This site on an Fe/B12 periplasmic-binding domain-containing protein from Gammaproteobacteria poses a problem of mixed chemistry. Arginines and acidic residues lie among tryptophans and tyrosines, many of them on loops, so a binder must accommodate both charges and broad aromatic faces.

Target sequence: MSFTCRGFRQWGAALLLLAVAGSSQAGQARTIEHAFGETHIDGAPQRIVSLYQGATDTAVALGIEPVGVVESWTEKPMYRYLRDGLSDDVQYLGLETQPDLESVAWLAPDLIVGARYRHEAVYPLLSRIAPTVVPDTSYDFKAMLALMGEATGRERRAQALLDDWEARVADFRRQAKVKLGDAWPQTVAVVRFRSDHARLYHEGFASSILDELGFQHPDTQQQSGWGIKLTSRESIPALDADVIFVFMREEDPAVIETYRQWTQHPLWQNLEAARQGRVYRVDPVIWSMGAGILAANRLLDELYAHYGLEPGRDTQE

Starting binder, a 66-residue minibinder: DFYDAIEKEIDKYVEDQDDKEYLYPFFKKADKITDRDELKEFFRKFFKEMFDDEEAKELMKVLDSQ

Folding the sequences together gives this model.
Amino acid sequence: MSFTCRGFRQWGAALLLLAVAGSSQAGQARTIEHAFGETHIDGAPQRIVSLYQGATDTAVALGIEPVGVVESWTEKPMYRYLRDGLSDDVQYLGLETQPDLESVAWLAPDLIVGARYRHEAVYPLLSRIAPTVVPDTSYDFKAMLALMGEATGRERRAQALLDDWEARVADFRRQAKVKLGDAWPQTVAVVRFRSDHARLYHEGFASSILDELGFQHPDTQQQSGWGIKLTSRESIPALDADVIFVFMREEDPAVIETYRQWTQHPLWQNLEAARQGRVYRVDPVIWSMGAGILAANRLLDELYAHYGLEPGRDTQE
Amino acid sequence: DFYDAIEKEIDKYVEDQDDKEYLYPFFKKADKITDRDELKEFFRKFFKEMFDDEEAKELMKVLDSQ
């Protein structure tokens, strides 16, 4: 039994009316639990600094214009998909790995959002500048959305974005099952090429989304941990799946050569995804680097397109 | 310091959020290693697992200089 997406569109407002009562409490003093402890926040922060990629995505999704952000990894100074959501006056604070703490302090923020892996050592300094919150896991875009919604007093908008995501997930799962029948669920491999190996991911941003959508991992991906390094083309059969998504630094000639050698190998041609024409080169900005709710929705848009599905479509057979 | 030098070199090669998430447990394990030779051996194994051969060579140079 699947719900129709028509009913969800009509019903979203009713749940948001309950959130209106919650939003009247925006700006109340509260204590936010996060990866490095508890942070006390008074009022509604106005001058927000984002020190990692997923926080910048999430701020844009919430309708926040940060006063400062770190540079993007590619498409400098910021990913094309986010640029229209940022003020022309936004200050770039250096790299996520080496934020310019003097510039952060000079901006006089009233909230800082950091990344656990990058900012643990500097967290005491950041906390002296302003209230600082940090998610447990940088690729968990739903947790980031909830954390930032609470920290900024935008819980109602955060919940609306999450509700829309859940509705899209349910719609995709329903349509995929209808369209593919016995061929659903499909197995998936997410593969990154480097200059001398491929890495098959088990966990991460894209893998978590694919899991939520009902894709399965092949038996070779049932191990715990984030992935397997494959250094020999004799290992190509470990990549076997109904669909393969591939990303890489396409500007690096050594990486492109590795990709060519692997995908032209006879063992690659025997992979189920290769035989079905379901090997897709995808943008690492959307599939890995952006890491927020906006990137997640664009990833899902690509999946609708790859399977010939229409978002929110109730197709009669 | 030691971790700063290593992290700066690692950052040249790690751009994906998924790879970044994987680094954190390794750094937490490294924090518990008090013997310098054990710590260096831990990082040597880690570099070989995570990076291609040329990247690992550069990381080994930084490691050995510390």

All structures and binding outcomes here are predicted rather than measured, and experiments could disagree. Every substitution is in the binder, and each mutant is made from and compared with the working design, the best so far.

## Mutant 1: E49P

Problem: What does E49P do in helix 3?

Solution: Predicted binding is essentially unchanged. Glu49 forms a salt bridge and a backbone hydrogen bond with target Arg199. Proline cannot keep the salt bridge, but the mutant's placement is uncertain, so its contacts cannot explain the tie.

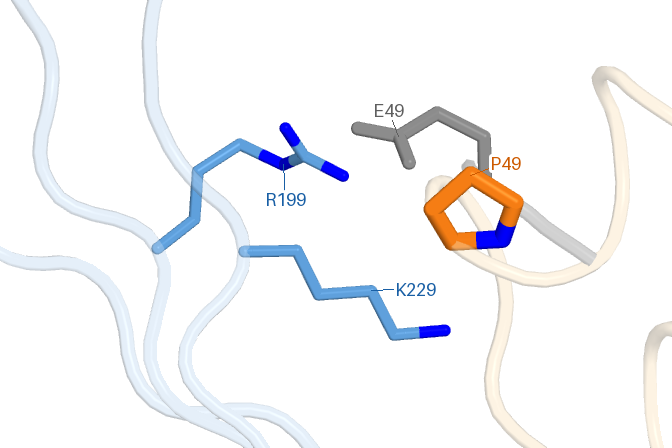
E49P overlaid on the earlier pose near target Arg199 and Lys229, with the old side chain gray, the new one orange and target residues blue. Only one of the repeated predictions is pictured each time, with dashes for its possible hydrogen bonds; the description keeps to bonds found in a majority of the models.

## Mutant 2: D52Y

Problem: How does D52Y fare in the loop after helix 3?

Solution: Computed binding goes down. Asp52 hydrogen-bonds to target Ser195 but lies against the like-charged target Asp196. Tyrosine removes that repulsion, yet may be too bulky here; without a reliable pose, this remains a guess.

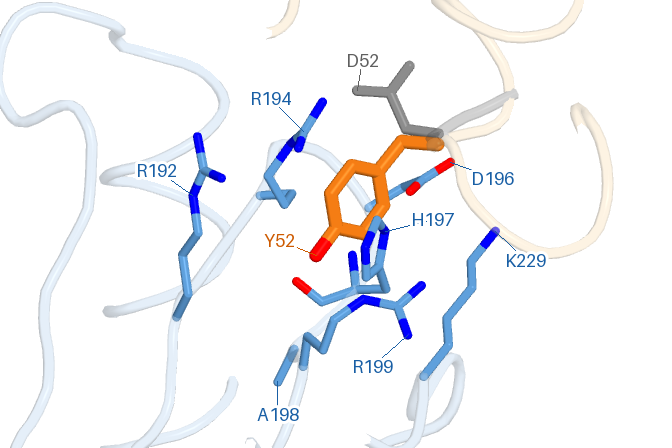
D52Y overlaid on the earlier pose near target Arg194, Asp196 and His197.

## Mutant 3: E21F

Problem: What follows from E21F in helix 2?

Solution: Predicted binding stays about level. Glu21 hydrogen-bonds to target Ser138 and rests against target Thr137 and Tyr139. Phenylalanine gives up the hydrogen bonds, keeps the latter two neighbors and adds target Tyr117. Aromatic packing plausibly offsets the polar loss.

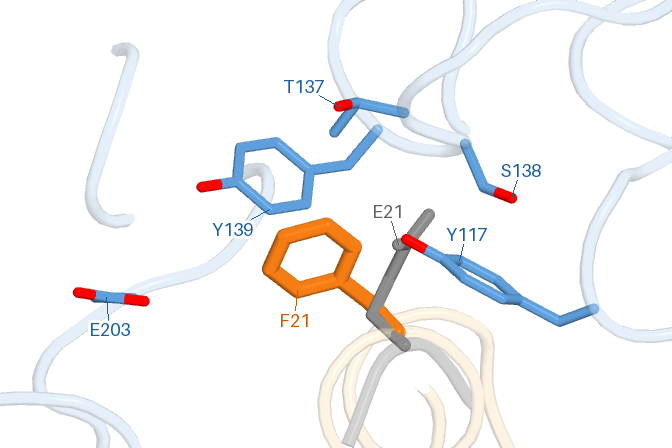
E21F with target Tyr117, Thr137, Ser138 and Tyr139.

## Mutant 4: D19W

Problem: How does D19W in helix 2 affect the complex?

Solution: Computed binding hardly moves. Asp19 pairs with target Arg192 and hydrogen-bonds to target Tyr201, whereas tryptophan finds no lasting partner. Those polar links appear dispensable, perhaps because water solvates the same groups well.

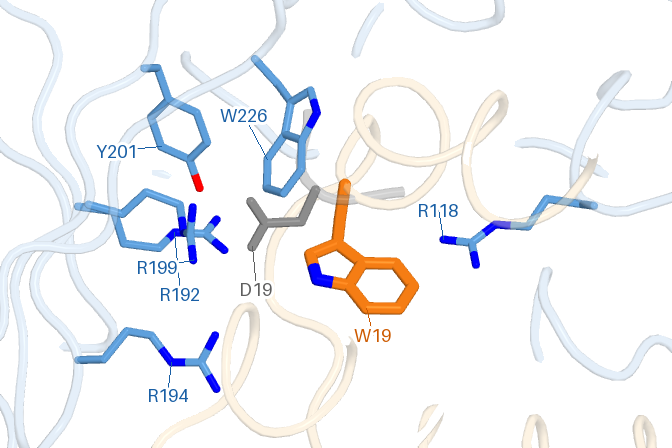
D19W with target Arg192, Tyr201 and Trp226.

## Mutant 5: D18T

Problem: What happens with D18T, early in helix 2?

Solution: Predicted binding is much stronger. Asp18 touches target Gly204 and hydrogen-bonds to the backbone of target Phe205. Threonine loses that bond but nestles among target Tyr201, Gly204 and Trp226. A small, neutral side chain with a methyl group probably suits these aromatic surroundings better than a carboxylate, which is costly to bury. Binder Gln17 and Asp19 also gain contacts, and this mutant becomes the working design.

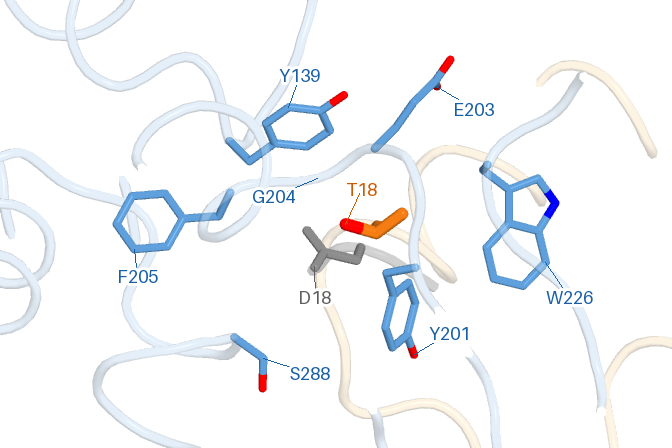
D18T with target Tyr201, Gly204, Phe205 and Trp226.

## Mutant 6: Q17V

Problem: What does Q17V do at the start of helix 2?

Solution: Computed binding goes up. Gln17 hydrogen-bonds to target Tyr117 and Ser138. Valine instead fits against target Ser138, Tyr139 and Ala291, keeping the main-chain hydrogen bond with target Ser288. Binder Thr18 now bonds to the target's Phe205 backbone. Compact nonpolar packing seems to outweigh the lost bonds, and Q17V is carried forward.

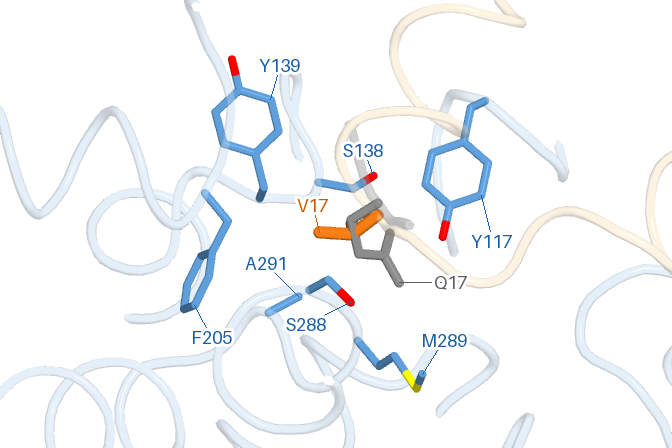
Q17V with target Ser138, Tyr139, Ser288 and Ala291.

## Mutant 7: E15P

Problem: How does E15P fare in the loop after helix 1?

Solution: Predicted binding is far weaker. Glu15 lies against target Trp73 and Met289 and forms a salt bridge with target Arg249. Proline keeps only Trp73 of these partners, and the binder shifts. New backbone hydrogen bonds to target Trp73 and Arg118 apparently cannot compensate for proline's short reach and rigidity.

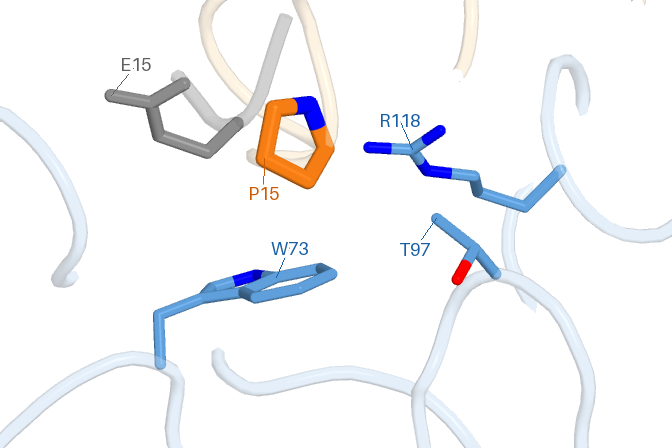
E15P with target Trp73, Thr97 and Arg118, the old binder overlaid on the new pose.

## Mutant 8: Y13S

Problem: What is the effect of Y13S in helix 1?

Solution: Computed binding drops sharply. Tyrosine and serine both merely graze target Arg194, so direct contacts do not explain it. Binder Asp11 and Glu15 lose contacts, suggesting that the ring may help hold this stretch in shape.

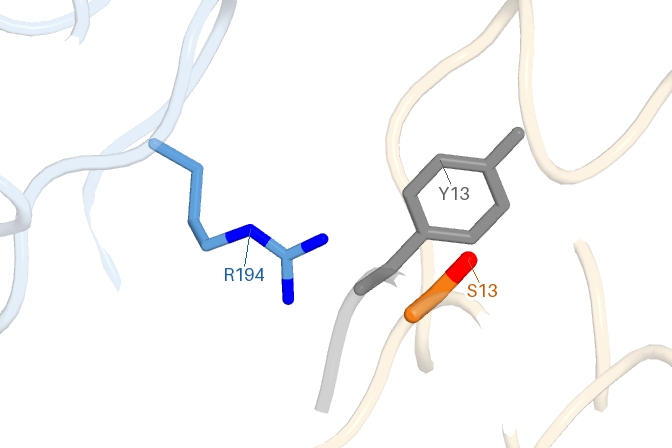
Y13S with target Arg194.

## Mutant 9: K8R, E15P, E55M

Problem: What do K8R, E15P and E55M do together?

Solution: Predicted binding is greatly reduced. Arg8 loosens lysine's contact with target Gln98, Pro15 loses the salt bridge to target Arg249, and Met55 touches target Arg194 without glutamate's charge pairing. E15P is a likely contributor, given its effect alone, but the other substitutions are not tested separately.

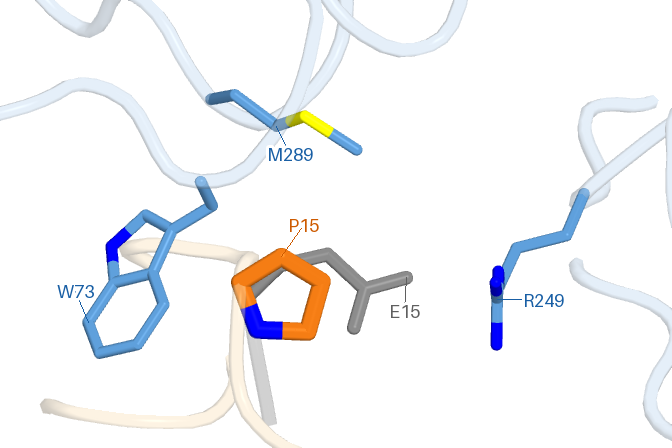
E15P with target Trp73, Arg249 and Met289.

## Mutant 10: D11G

Problem: What comes of D11G in helix 1?

Solution: Predicted binding is about the same. Asp11 touches target Trp73, hydrogen-bonds to target Thr97 and pairs with target Arg118; glycine only brushes them. Losing these contacts is therefore unlikely, by itself, to explain the other mutants' setbacks.

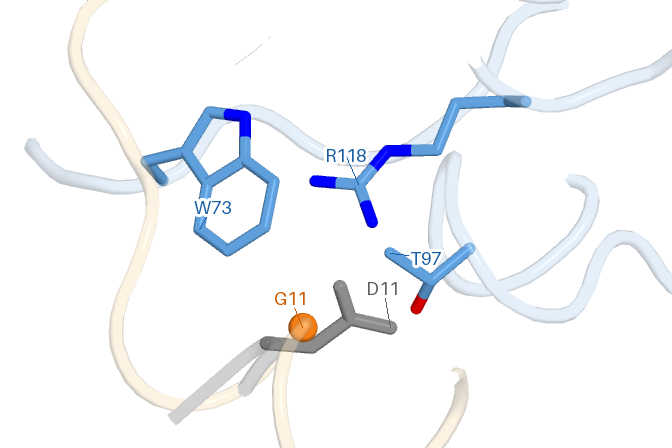
D11G with target Trp73, Thr97 and Arg118.

## Mutant 11: D16N

Problem: How does D16N behave in the loop before helix 2?

Solution: Computed binding goes down. Asp16 hydrogen-bonds to target Tyr201 and sits against target Ser288. Asparagine bonds to the Ser288 backbone instead, and the binder moves. Since the two side chains are similar in size, the carboxylate probably helps set the pose.

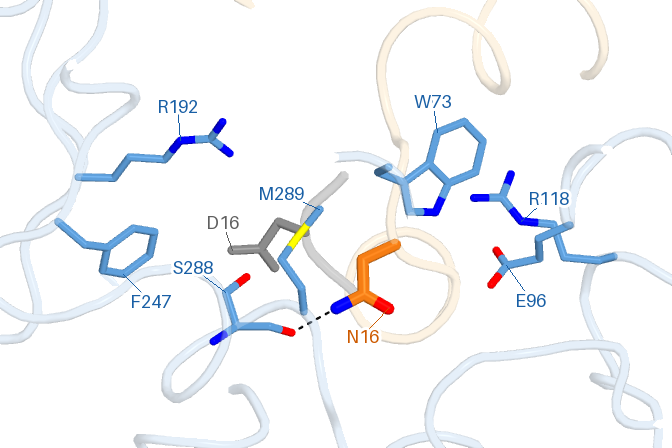
D16N with target Trp73, Arg192 and Ser288.

## Mutant 12: D16H

Problem: What about D16H at the same position?

Solution: Predicted binding is weaker. Histidine leaves target Tyr201 and Ser288 for target Trp73 and Met289, again with a shifted pose. Both replacements remove the negative charge and the Tyr201 bond, supporting an anchoring role for binder Asp16.

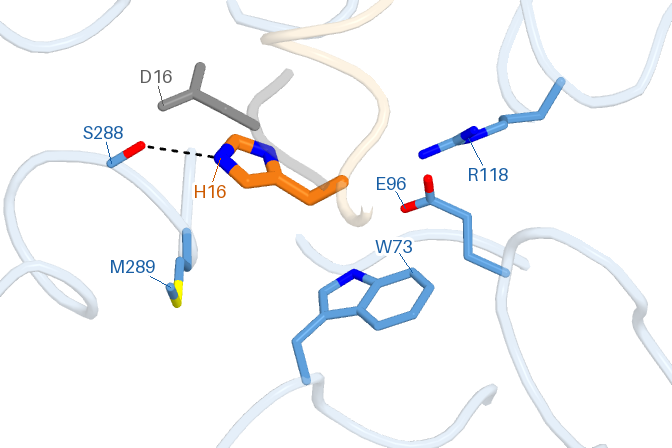
D16H with target Trp73, Ser288 and Met289, the old binder overlaid on the new pose.

## Mutant 13: Y22Q, Y24K, F51W

Problem: How do Y22Q, Y24K and F51W fare in combination?

Solution: Computed binding falls steeply, and the mutant cannot be placed reliably. In the working design, Tyr22 meets target Trp226, Tyr24 lies along target Arg116, Tyr117 and Glu120, and the Phe51 backbone bonds to target Lys229. Lost aromatic packing or disturbed folding could be responsible, but no substitution can be singled out.

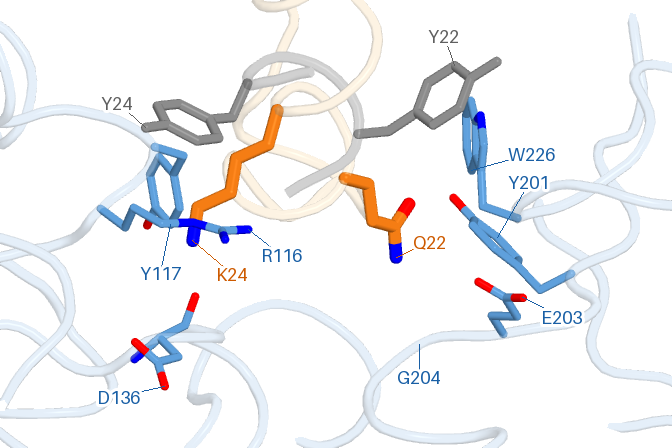
Y24K and Y22Q overlaid on the earlier pose near target Arg116, Tyr117 and Trp226.

## Mutant 14: K8L, E15Y, D19P

Problem: What results from combining K8L, E15Y and D19P?

Solution: Predicted binding is improved. Leu8 keeps lysine's contact with target Gln98 and adds target Thr97. Tyr15 gives up the salt bridge but spreads across target Trp73, Thr74, Arg249 and Met289, so position 15 may need reach more than charge. Pro19 sheds aspartate's links to target Arg192 and Tyr201 while staying against target Trp226. Broader packing may explain the gain, though the credit cannot be divided. All three enter the working design.

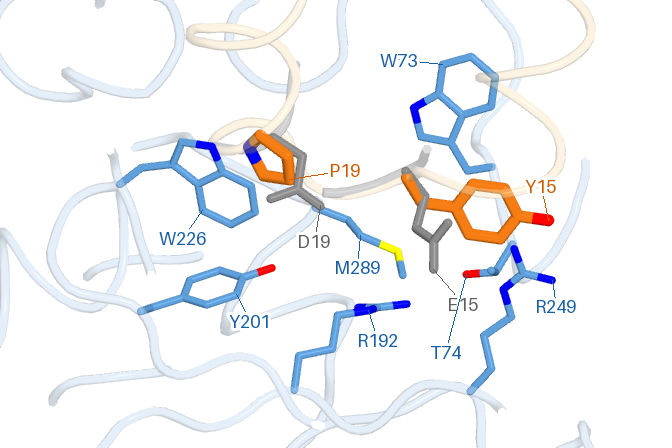
E15Y and D19P with target Trp73, Thr74, Trp226, Arg249 and Met289.

## Mutant 15: Y22N

Problem: What does Y22N do in helix 2?

Solution: Computed binding shows little change. Tyr22 now hydrogen-bonds to target Tyr139 and Glu203 besides touching target Trp226. Asparagine retains only the Trp226 contact, so the ring and those bonds seem optional here.

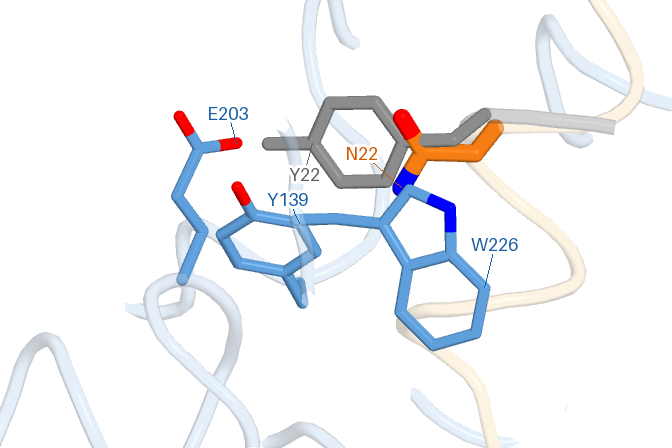
Y22N with target Tyr139, Glu203 and Trp226.

## Mutant 16: D11G, V14L, Y22N

Problem: What happens when D11G, V14L and Y22N come together?

Solution: Predicted binding is much weaker, with no trustworthy pose. D11G and Y22N each remove polar contacts but are tolerated singly, D11G in an earlier design. Val14 only skims target Arg194. Leucine may distort the loop, or the losses may add up; the contacts cannot decide.

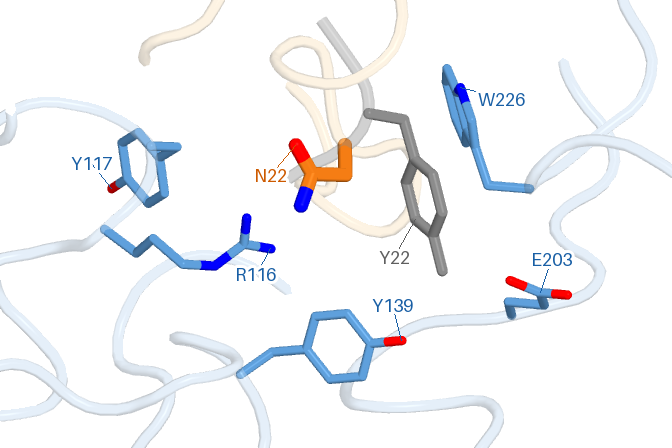
Y22N overlaid on the earlier pose near target Tyr139, Glu203 and Trp226.

## What the target wants

The best design is mutant 14, carrying K8L, E15Y, Q17V, D18T and D19P. Its interface is modelled confidently, and its predicted binding is far stronger than the starting binder's.

Final sequence: DFYDAIELEIDKYVYDVTPKEYLYPFFKKADKITDRDELKEFFRKFFKEMFDDEEAKELMKVLDSQ

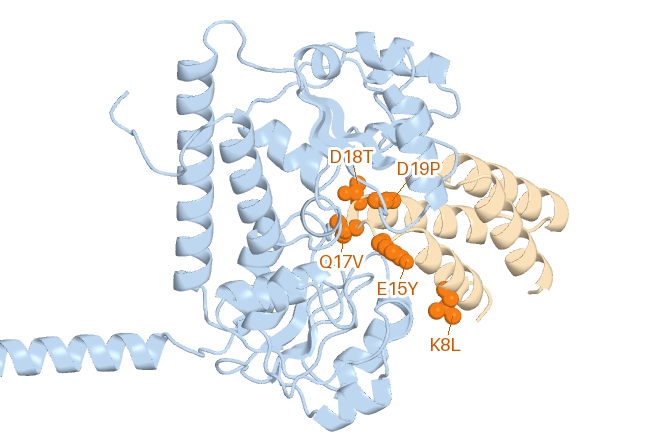
The final complex, with the target pale blue, the binder pale orange and the side chains that differ from the start as orange spheres.

The predictions favor an interface centered on binder positions 15 to 18. They prefer a small neutral residue such as threonine at 18, beside target Gly204 and Trp226, and a compact nonpolar one such as valine at 17, against target Tyr139 and Ala291. Aspartate is favored at 16, where it finally engages target Arg192, Tyr201 and Ser288. Tyrosine at 15, covering target Trp73 and Met289, is supported only together with binder Leu8 and Pro19.

Binder positions 11, 19, 21 and 22 each tolerate a substitution that removes polar bonds, though tolerance alone does not guarantee tolerance in combination. The predictions argue against proline at 15, serine in place of Tyr13, neutral replacements for Asp16 and, less surely, tyrosine at 52.